# A Nanobody on a WYL Domain-Containing Protein: A Study in Side-Chain Swaps

The target is the WYL domain-containing protein from *Prochlorothrix hollandica*, and the binder is a nanobody of 118 residues. The site poses a mixed chemical problem: greasy and aromatic side chains lie close to charged ones and to loop backbone with polar groups of its own. A binder must cover the first without leaving the second unsatisfied.

The complexes here are computed, not measured, and so are the outcomes: each verdict reflects how a structure prediction model scores that variant's interface. Whether any of these designs binds in reality is unknown.

Target: MDTLEVELLLQGSLAFRYRSKGNQDLSVVWDEHQPIKRVIRRTHSLFWLFREVRAYGLDCYIGGPSLVRDRFVAETRSLLAQYESTEVEI

Starting design: QVQLQESGGGLVQAGGSLRLSCAASGYTYSSEQFGWYRQAPGKEREFVAAINSDGDTDYADSVKGRFTISRDNAKNTVYLQMNSLKPEDTAVYYCAAWVRGVGIYTYWGQGTQVTVSS

This is the structural model for those sequences.
Amino acid sequence: MDTLEVELLLQGSLAFRYRSKGNQDLSVVWDEHQPIKRVIRRTHSLFWLFREVRAYGLDCYIGGPSLVRDRFVAETRSLLAQYESTEVEI
Amino acid sequence: QVQLQESGGGLVQAGGSLRLSCAASGYTYSSEQFGWYRQAPGKEREFVAAINSDGDTDYADSVKGRFTISRDNAKNTVYLQMNSLKPEDTAVYYCAAWVRGVGIYTYWGQGTQVTVSS
């Protein structure tokens, strides 16, 4: 995978404190259609991107592309399913 | 869902002040972010100010030092104090709210006209 441009939408204190990641962040601006911080990220690695997004918790939403968001959702569902299906023998 | 109603617009001389209000109804959320936007005739809508539930604020460069966004959570109301108004501030001012839910939802008010005469 060469590169992808991914839209990240930031809320909470993250929206106000987020600092550009240098060349990776093509744009870091308040969105013109909603009061949320919009980041356009060029990434070579969805693994590292998803690690960062997970670290932000609910303060970060993957706006697009839909393929990237759908993969993130699928991976997150698998993680959730692992914990929900686990039984503890007593 | 959320309804937003702006008020406080009007005609004011350059150098004057106005305070806009945005009353939110329908429900209250601690995670809501509010913003003020404006649109002058023949121009694109532009960001003016934002505030989160913790009281963090940010402003467009063109209004920094002159405008102040604030909120009163008890009244579900967001304010924009506009000082040292210029003719260039003439626009319809819109309140906007981002509300987390299924996807990203933004709610808009109907707008209030601000006219600054020289």

Residues are numbered sequentially along each chain. On the target, Ser13, Ala15, Phe16 and Arg17 sit in helices, and Leu9, Trp30, Lys37 and Tyr61 in strands. Loops supply Gln11, Gly12, Asp31 to Ile36, Leu58 and Asp59.

In the starting binder, CDR2 residues Ala50, Asn52, Asp56 and Asp58 gather around the target's Phe16, and Asp56 also forms a salt bridge with Arg17. Framework Tyr37 lies along the Asp31 to Pro35 loop. CDR1 and CDR3 meet the target around Gln11 and Pro35. Each candidate below is compared with the reference, the best design so far.

## A97M

Candidate A97M, in CDR3. Predicted outcome: a gain of affinity. It becomes the reference.

The binder's Ala97 only grazes the target's Pro35, and Met97 settles into no lasting contact at all. The contacts therefore do not explain the gain.

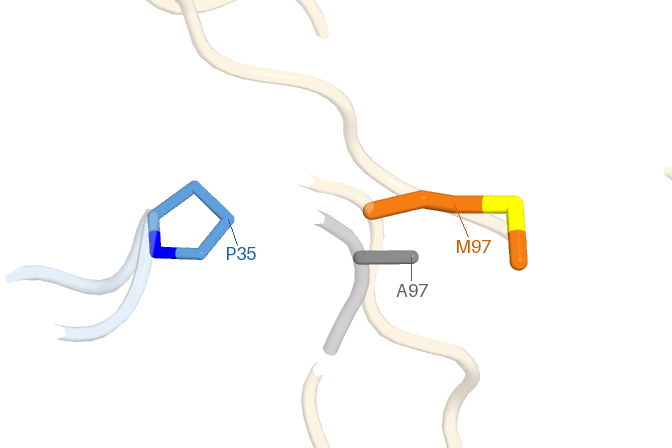
Close-up of A97M, with the old side chain in gray, the new one in orange and the target's Pro35 in blue. Dashes in these pictures mark polar contacts in a single prediction; the text goes by what most predictions agree on, which may be fewer bonds.

## Q33I + W98N

The short version for Q33I + W98N, one swap in CDR1 and one in CDR3: likely better binding. Both are carried forward.

Gln33 hydrogen-bonds through its side chain to the target's backbone at Gly12 and Pro35. Ile33 gives that up and lies against Gln11, Gly12, Phe16, Trp30 and Pro35. Trp98 touches Gln11, Pro35 and Ile36; Asn98 keeps the last two and hydrogen-bonds to Gln11. A plausible reason is that a greasy side chain suits the aromatic pair Phe16 and Trp30, but the swaps arrive together and neither can claim the gain.

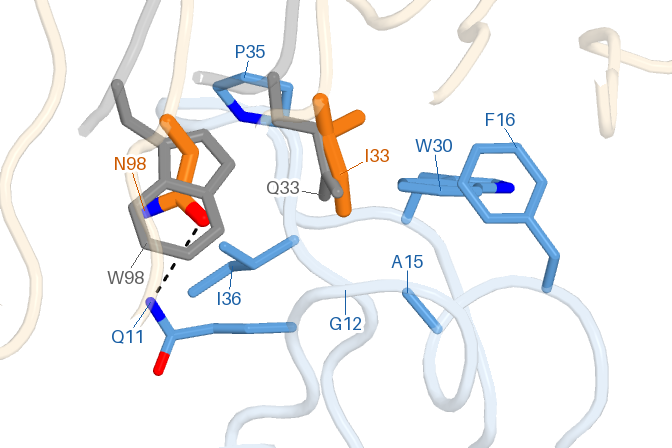
Close-up of Q33I and W98N beside the target's Gln11, Phe16, Trp30, Pro35 and Ile36.

## N52D

Swapped into the reference, the N52D change in CDR2 is not expected to alter binding. The reference stays as it is.

Asn52 and Asp52 both rest on the target's Phe16. The new charge makes no partner of its own, although neighboring Asp54 now forms a salt bridge with the target's Arg17. That extra contact brings no predicted benefit.

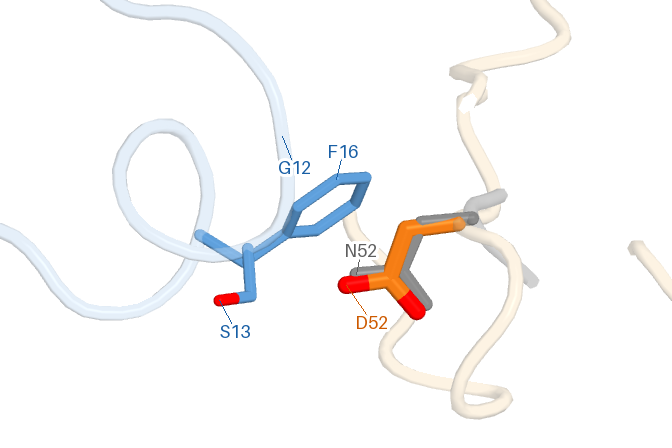
Close-up of N52D near the target's Gly12, Ser13 and Phe16.

## G101D

Candidate G101D, in CDR3. Predicted outcome: no change in affinity. The reference is kept.

Gly101 only brushes the target's Gln11 and Leu58, and Asp101 has no lasting contact. With so little at stake on either side of the swap, a neutral result is unsurprising.

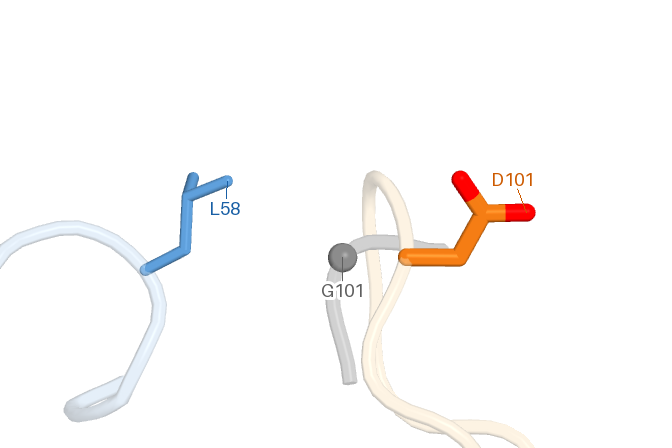
Close-up of G101D near the target's Leu58.

## G35A + M97A

The short version for G35A + M97A, in CDR1 and CDR3: likely no change. Neither swap is adopted.

Both new alanines make only glancing contact with the target's Pro35, as the residues they replace do. Elsewhere, the binder's Asp58 gains a salt bridge with the target's Lys37, again without a predicted improvement.

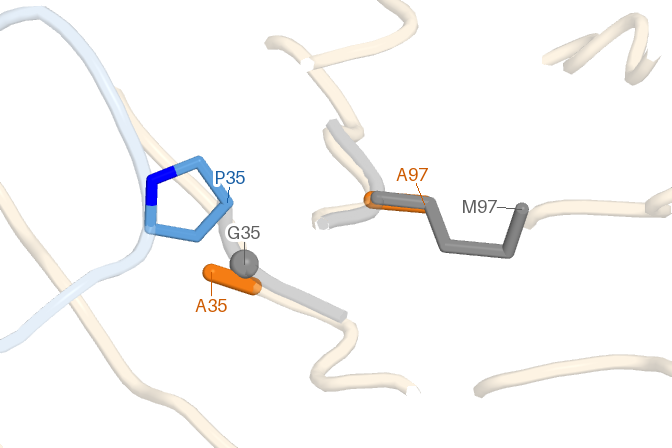
Close-up of G35A and M97A beside the target's Pro35.

## G35A

Swapped into the reference, the G35A change alone is predicted to leave binding to the target unaltered. Gly35 remains.

Ala35 now rests properly on the target's Pro35, and Asp58 again pairs with Lys37. In exchange, Ile33 loses its contact with Pro35 and Asn98 its hydrogen bond to Gln11. These gains and losses may roughly cancel.

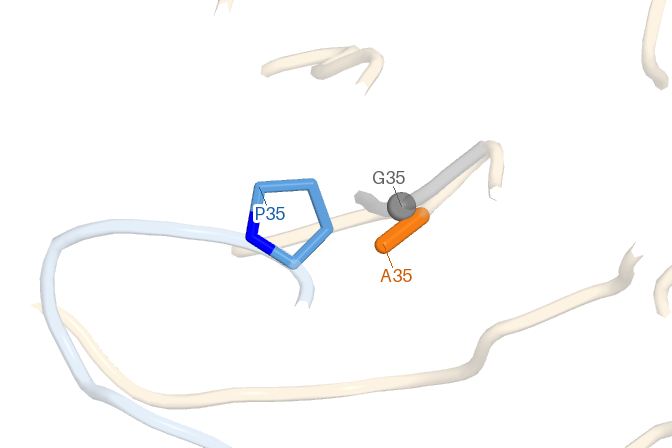
Close-up of G35A beside the target's Pro35.

## I33Y

Candidate I33Y, in CDR1. Predicted outcome: a large loss of affinity. Ile33 stays in the reference.

Tyr33 does not lack contacts: it touches the target's Gln11, Gly12, Pro35 and Ile36, and its side chain hydrogen-bonds to the backbone of Pro35 and Ile36. What it loses is Phe16 and Trp30. Nearby, Asn98 loses its hydrogen bond to Gln11 and its contact with Ile36. The likely reading is that the bulkier, polar-tipped ring cannot replace isoleucine against those two aromatics, and that new hydrogen bonds do not make up for it.

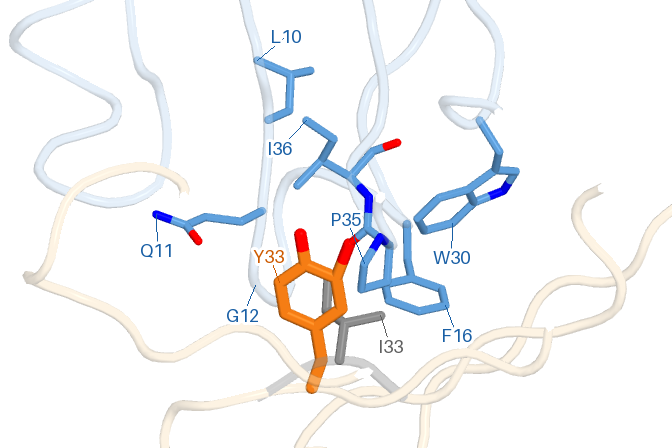
Close-up of I33Y among the target's Gln11, Gly12, Phe16, Trp30, Pro35 and Ile36.

## M97A

The short version for M97A, in CDR3: likely no change. Met97 is retained.

This restores the starting residue in the newer setting. Both side chains merely skim the target's Pro35. The gain seen with A97M is thus not mirrored by a loss here, so its value may depend on the residues around it.

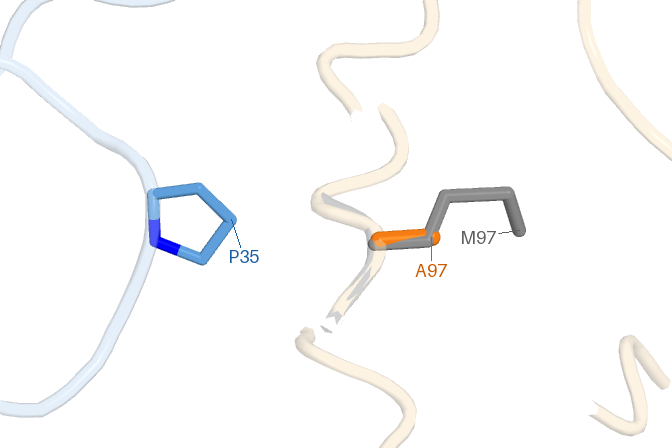
Close-up of M97A beside the target's Pro35.

## D54E

Swapped into the reference, the D54E change in CDR2 is not predicted to affect binding to the target. Asp54 remains.

Asp54 lies at the margin of the target's Ser13 and Arg17. Glu54, longer by one carbon and still negative, forms a salt bridge with Arg17. Asp56 already pairs with that arginine, so a second acid may add little.

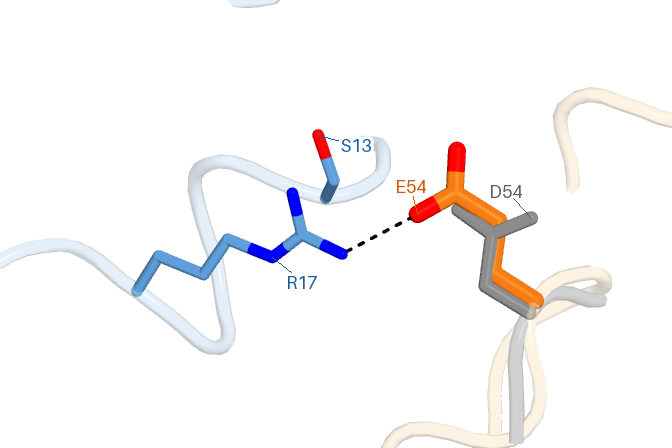
Close-up of D54E near the target's Ser13 and Arg17.

## N52D + M97A

Candidate N52D + M97A, in CDR2 and CDR3. Predicted outcome: no change in affinity. Neither swap enters the reference.

Asp52 keeps the target's Phe16 and adds Ser13, while Asp54 again pairs with Arg17. Ala97 still only skims Pro35, and Arg100 loses its contact with Gln11. The pair does no better than either swap alone.

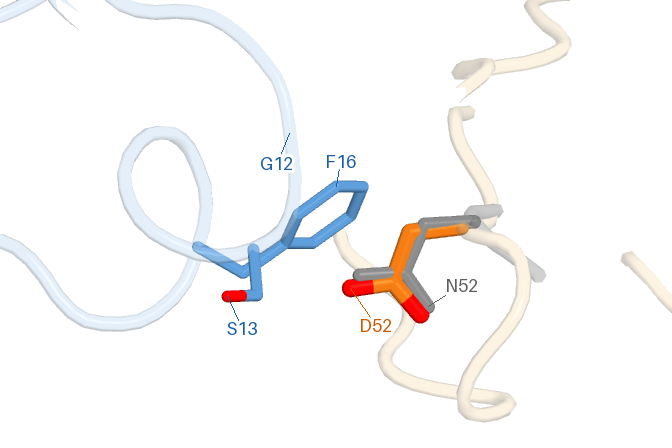
Close-up of N52D near the target's Gly12, Ser13 and Phe16.

## D56E + N98S

The short version for D56E + N98S, in CDR2 and CDR3: likely no change. The reference stands.

Glu56 preserves both the salt bridge with the target's Arg17 and the contact with Phe16, and adds a hydrogen bond to Ser13. Ser98, smaller than asparagine, gives up Gln11 and Ile36 but hydrogen-bonds to the backbone of Pro35. The two may offset each other, which a pair cannot show.

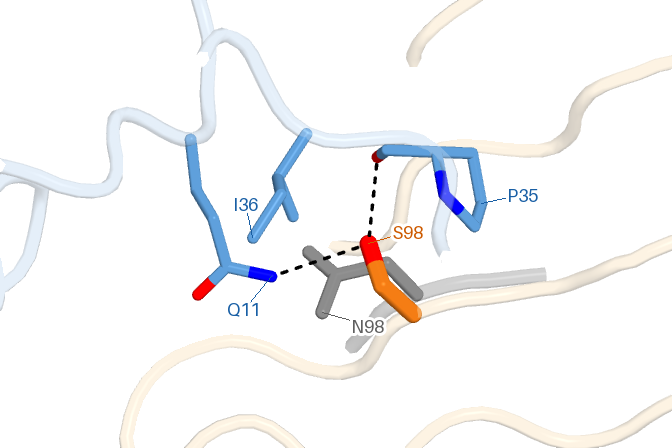
Close-up of N98S beside the target's Gln11, Pro35 and Ile36.

## D56M

Swapped into the reference, the D56M change in CDR2 is predicted to make no difference to binding. Asp56 is kept.

Met56 has no charge, so the salt bridge with the target's Arg17 disappears. Its longer, greasy chain lies across Ser13, Phe16 and Arg17 instead. Broader packing probably compensates for the lost charge pair.

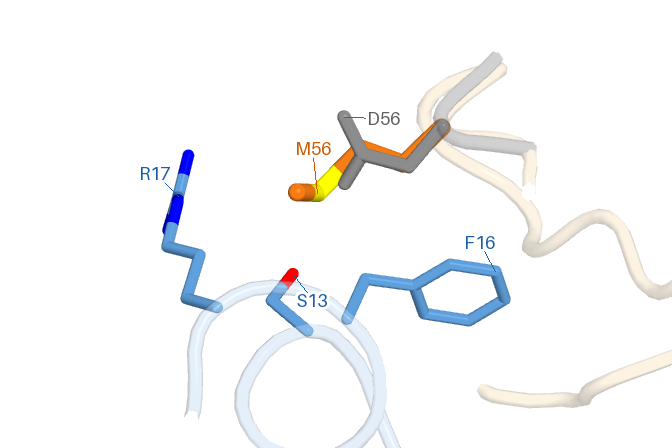
Close-up of D56M near the target's Ser13, Phe16 and Arg17.

## N52D + I104W

Candidate N52D + I104W, in CDR2 and CDR3. Predicted outcome: no change in affinity. Asn52 and Ile104 remain.

Ile104 touches the target's Leu9, Gln11 and Tyr61. Trp104 keeps all three and spreads to Leu10, Ile36, Asp59 and Cys60. Asp52 gains a hydrogen bond to Ser13. Much more contact, then, with no predicted return; the contacts do not say why.

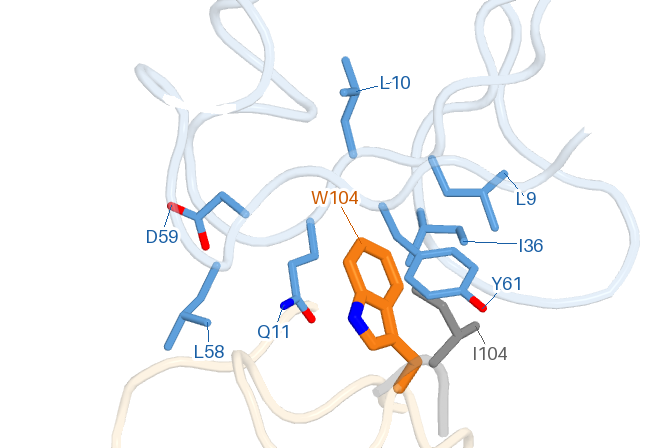
Close-up of I104W among the target's Leu9, Leu10, Gln11, Ile36, Asp59 and Tyr61.

## T57R + N98S

The short version for T57R + N98S, in CDR2 and CDR3: likely no change. The reference is unaltered.

Arg57, though longer and charged, grazes the target's Phe16 just as Thr57 does. Ser98 once more trades Gln11 and Ile36 for a hydrogen bond to the backbone of Pro35. Arg100 also loses its contact with Asp59.

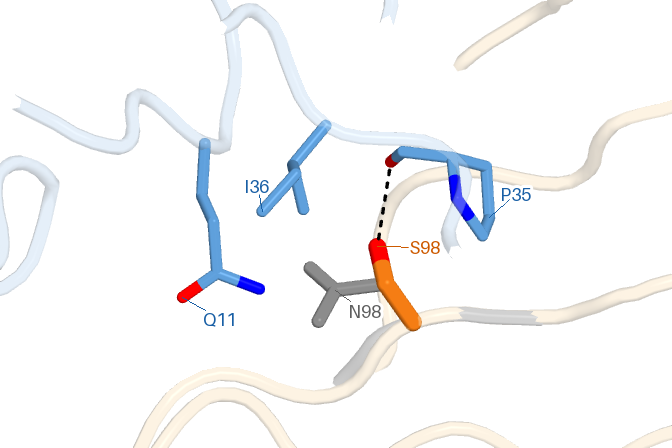
Close-up of N98S beside the target's Gln11, Pro35 and Ile36.

## D56M + T106W

Swapped into the reference, the D56M + T106W change, in CDR2 and CDR3, is not expected to shift binding to the target. Neither swap is taken up.

Met56 again exchanges the Arg17 salt bridge for wider packing. Trp106 stays on the target's Gln34 but loses Pro35, so the larger ring gains no ground, while Asn98 picks up a hydrogen bond to Gln34.

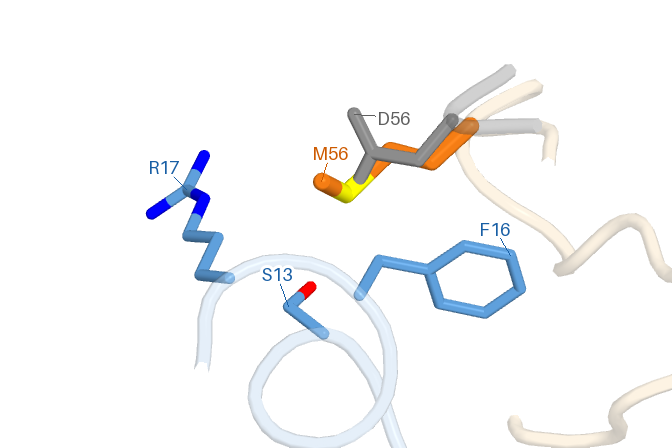
Close-up of D56M near the target's Ser13, Phe16 and Arg17.

## D56Y

Candidate D56Y, in CDR2. Predicted outcome: no change in affinity. Asp56 stays.

Tyr56 loses the salt bridge and, like methionine, lies on the target's Ser13, Phe16 and Arg17. An aromatic ring seems as acceptable here as an acid or a flexible greasy chain.

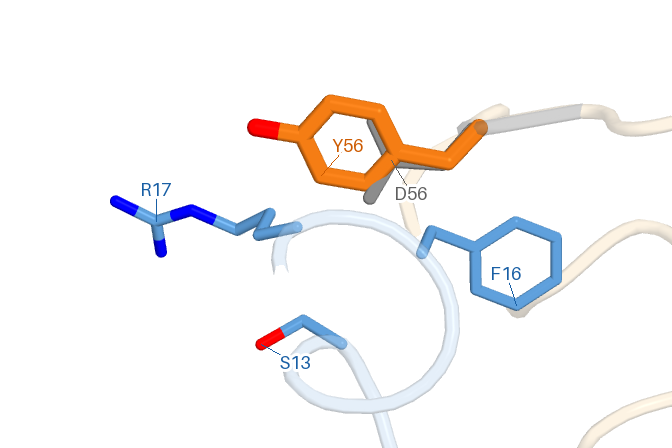
Close-up of D56Y near the target's Ser13, Phe16 and Arg17.

## I33H + N52T

The short version for I33H + N52T, in CDR1 and CDR2: likely much worse binding. Neither is adopted.

His33 keeps only the target's Gly12, with a side-chain hydrogen bond to its backbone; Gln11, Phe16, Trp30 and Pro35 are all lost. Thr52 holds Phe16 and adds Gly12. The lost greasy contact at position 33 is the likelier cause, though the pair does not prove it.

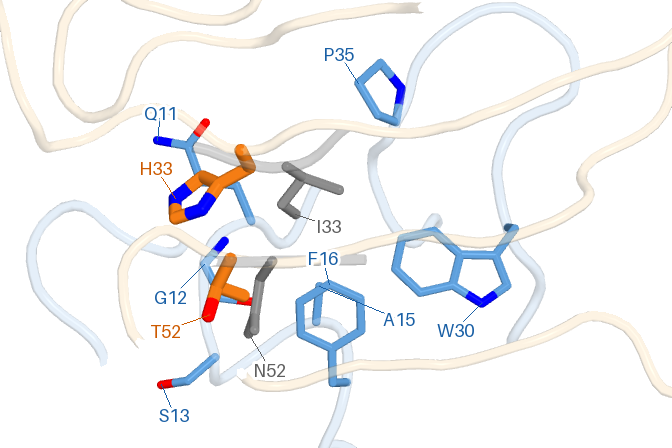
Close-up of I33H and N52T among the target's Gln11, Gly12, Phe16, Trp30 and Pro35.

## The best design

The overall best is the starting design with A97M, Q33I and W98N. Its predicted gain over the start is large, and its modelled interface is moderately confident.

Best design: QVQLQESGGGLVQAGGSLRLSCAASGYTYSSEIFGWYRQAPGKEREFVAAINSDGDTDYADSVKGRFTISRDNAKNTVYLQMNSLKPEDTAVYYCAMNVRGVGIYTYWGQGTQVTVSS

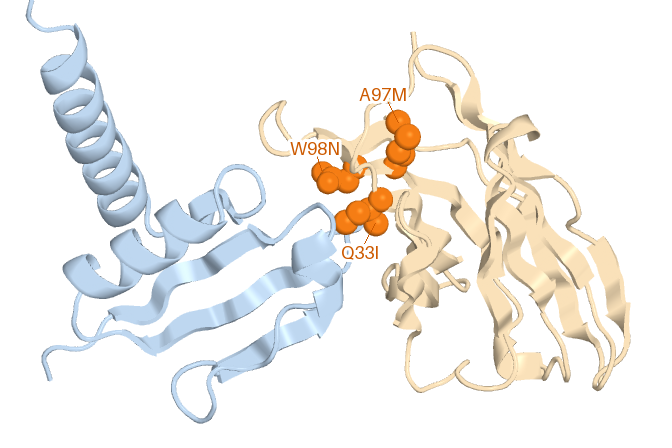
The whole complex, with the target in pale blue, the binder in pale orange and the side chains that differ from the start as orange spheres.

## What this target wants from a binder

Position 33 carries the clearest lesson. The predictions favor a compact, greasy side chain, isoleucine, against the target's Phe16 and Trp30. Glutamine, tyrosine and histidine all hydrogen-bond to nearby backbone but miss both aromatics. Tyrosine alone is predicted to be much worse; the evidence on glutamine and histidine comes from paired swaps. Avoid trading that greasy contact for polar ones.

At position 98, a small polar residue seems to suit the edge formed by Gln11 and Pro35. Asparagine arrives with a gain it shares with Q33I, and serine is tolerated in two pairs.

Position 56 is permissive: aspartate, methionine and tyrosine look equivalent, as does glutamate in a pair. Touching Phe16 is common to all four, whereas the salt bridge with Arg17 appears dispensable. Extra acid pairing with Arg17 from position 54 brings no predicted gain either.

Position 97 is ambiguous, since methionine helps at the start but alanine later serves equally well. Bulk deserves caution too: tryptophan at 104 or 106, each tried in a pair, earns nothing. The predictions favor the right side chain against Phe16 and Trp30 over a longer list of contacts.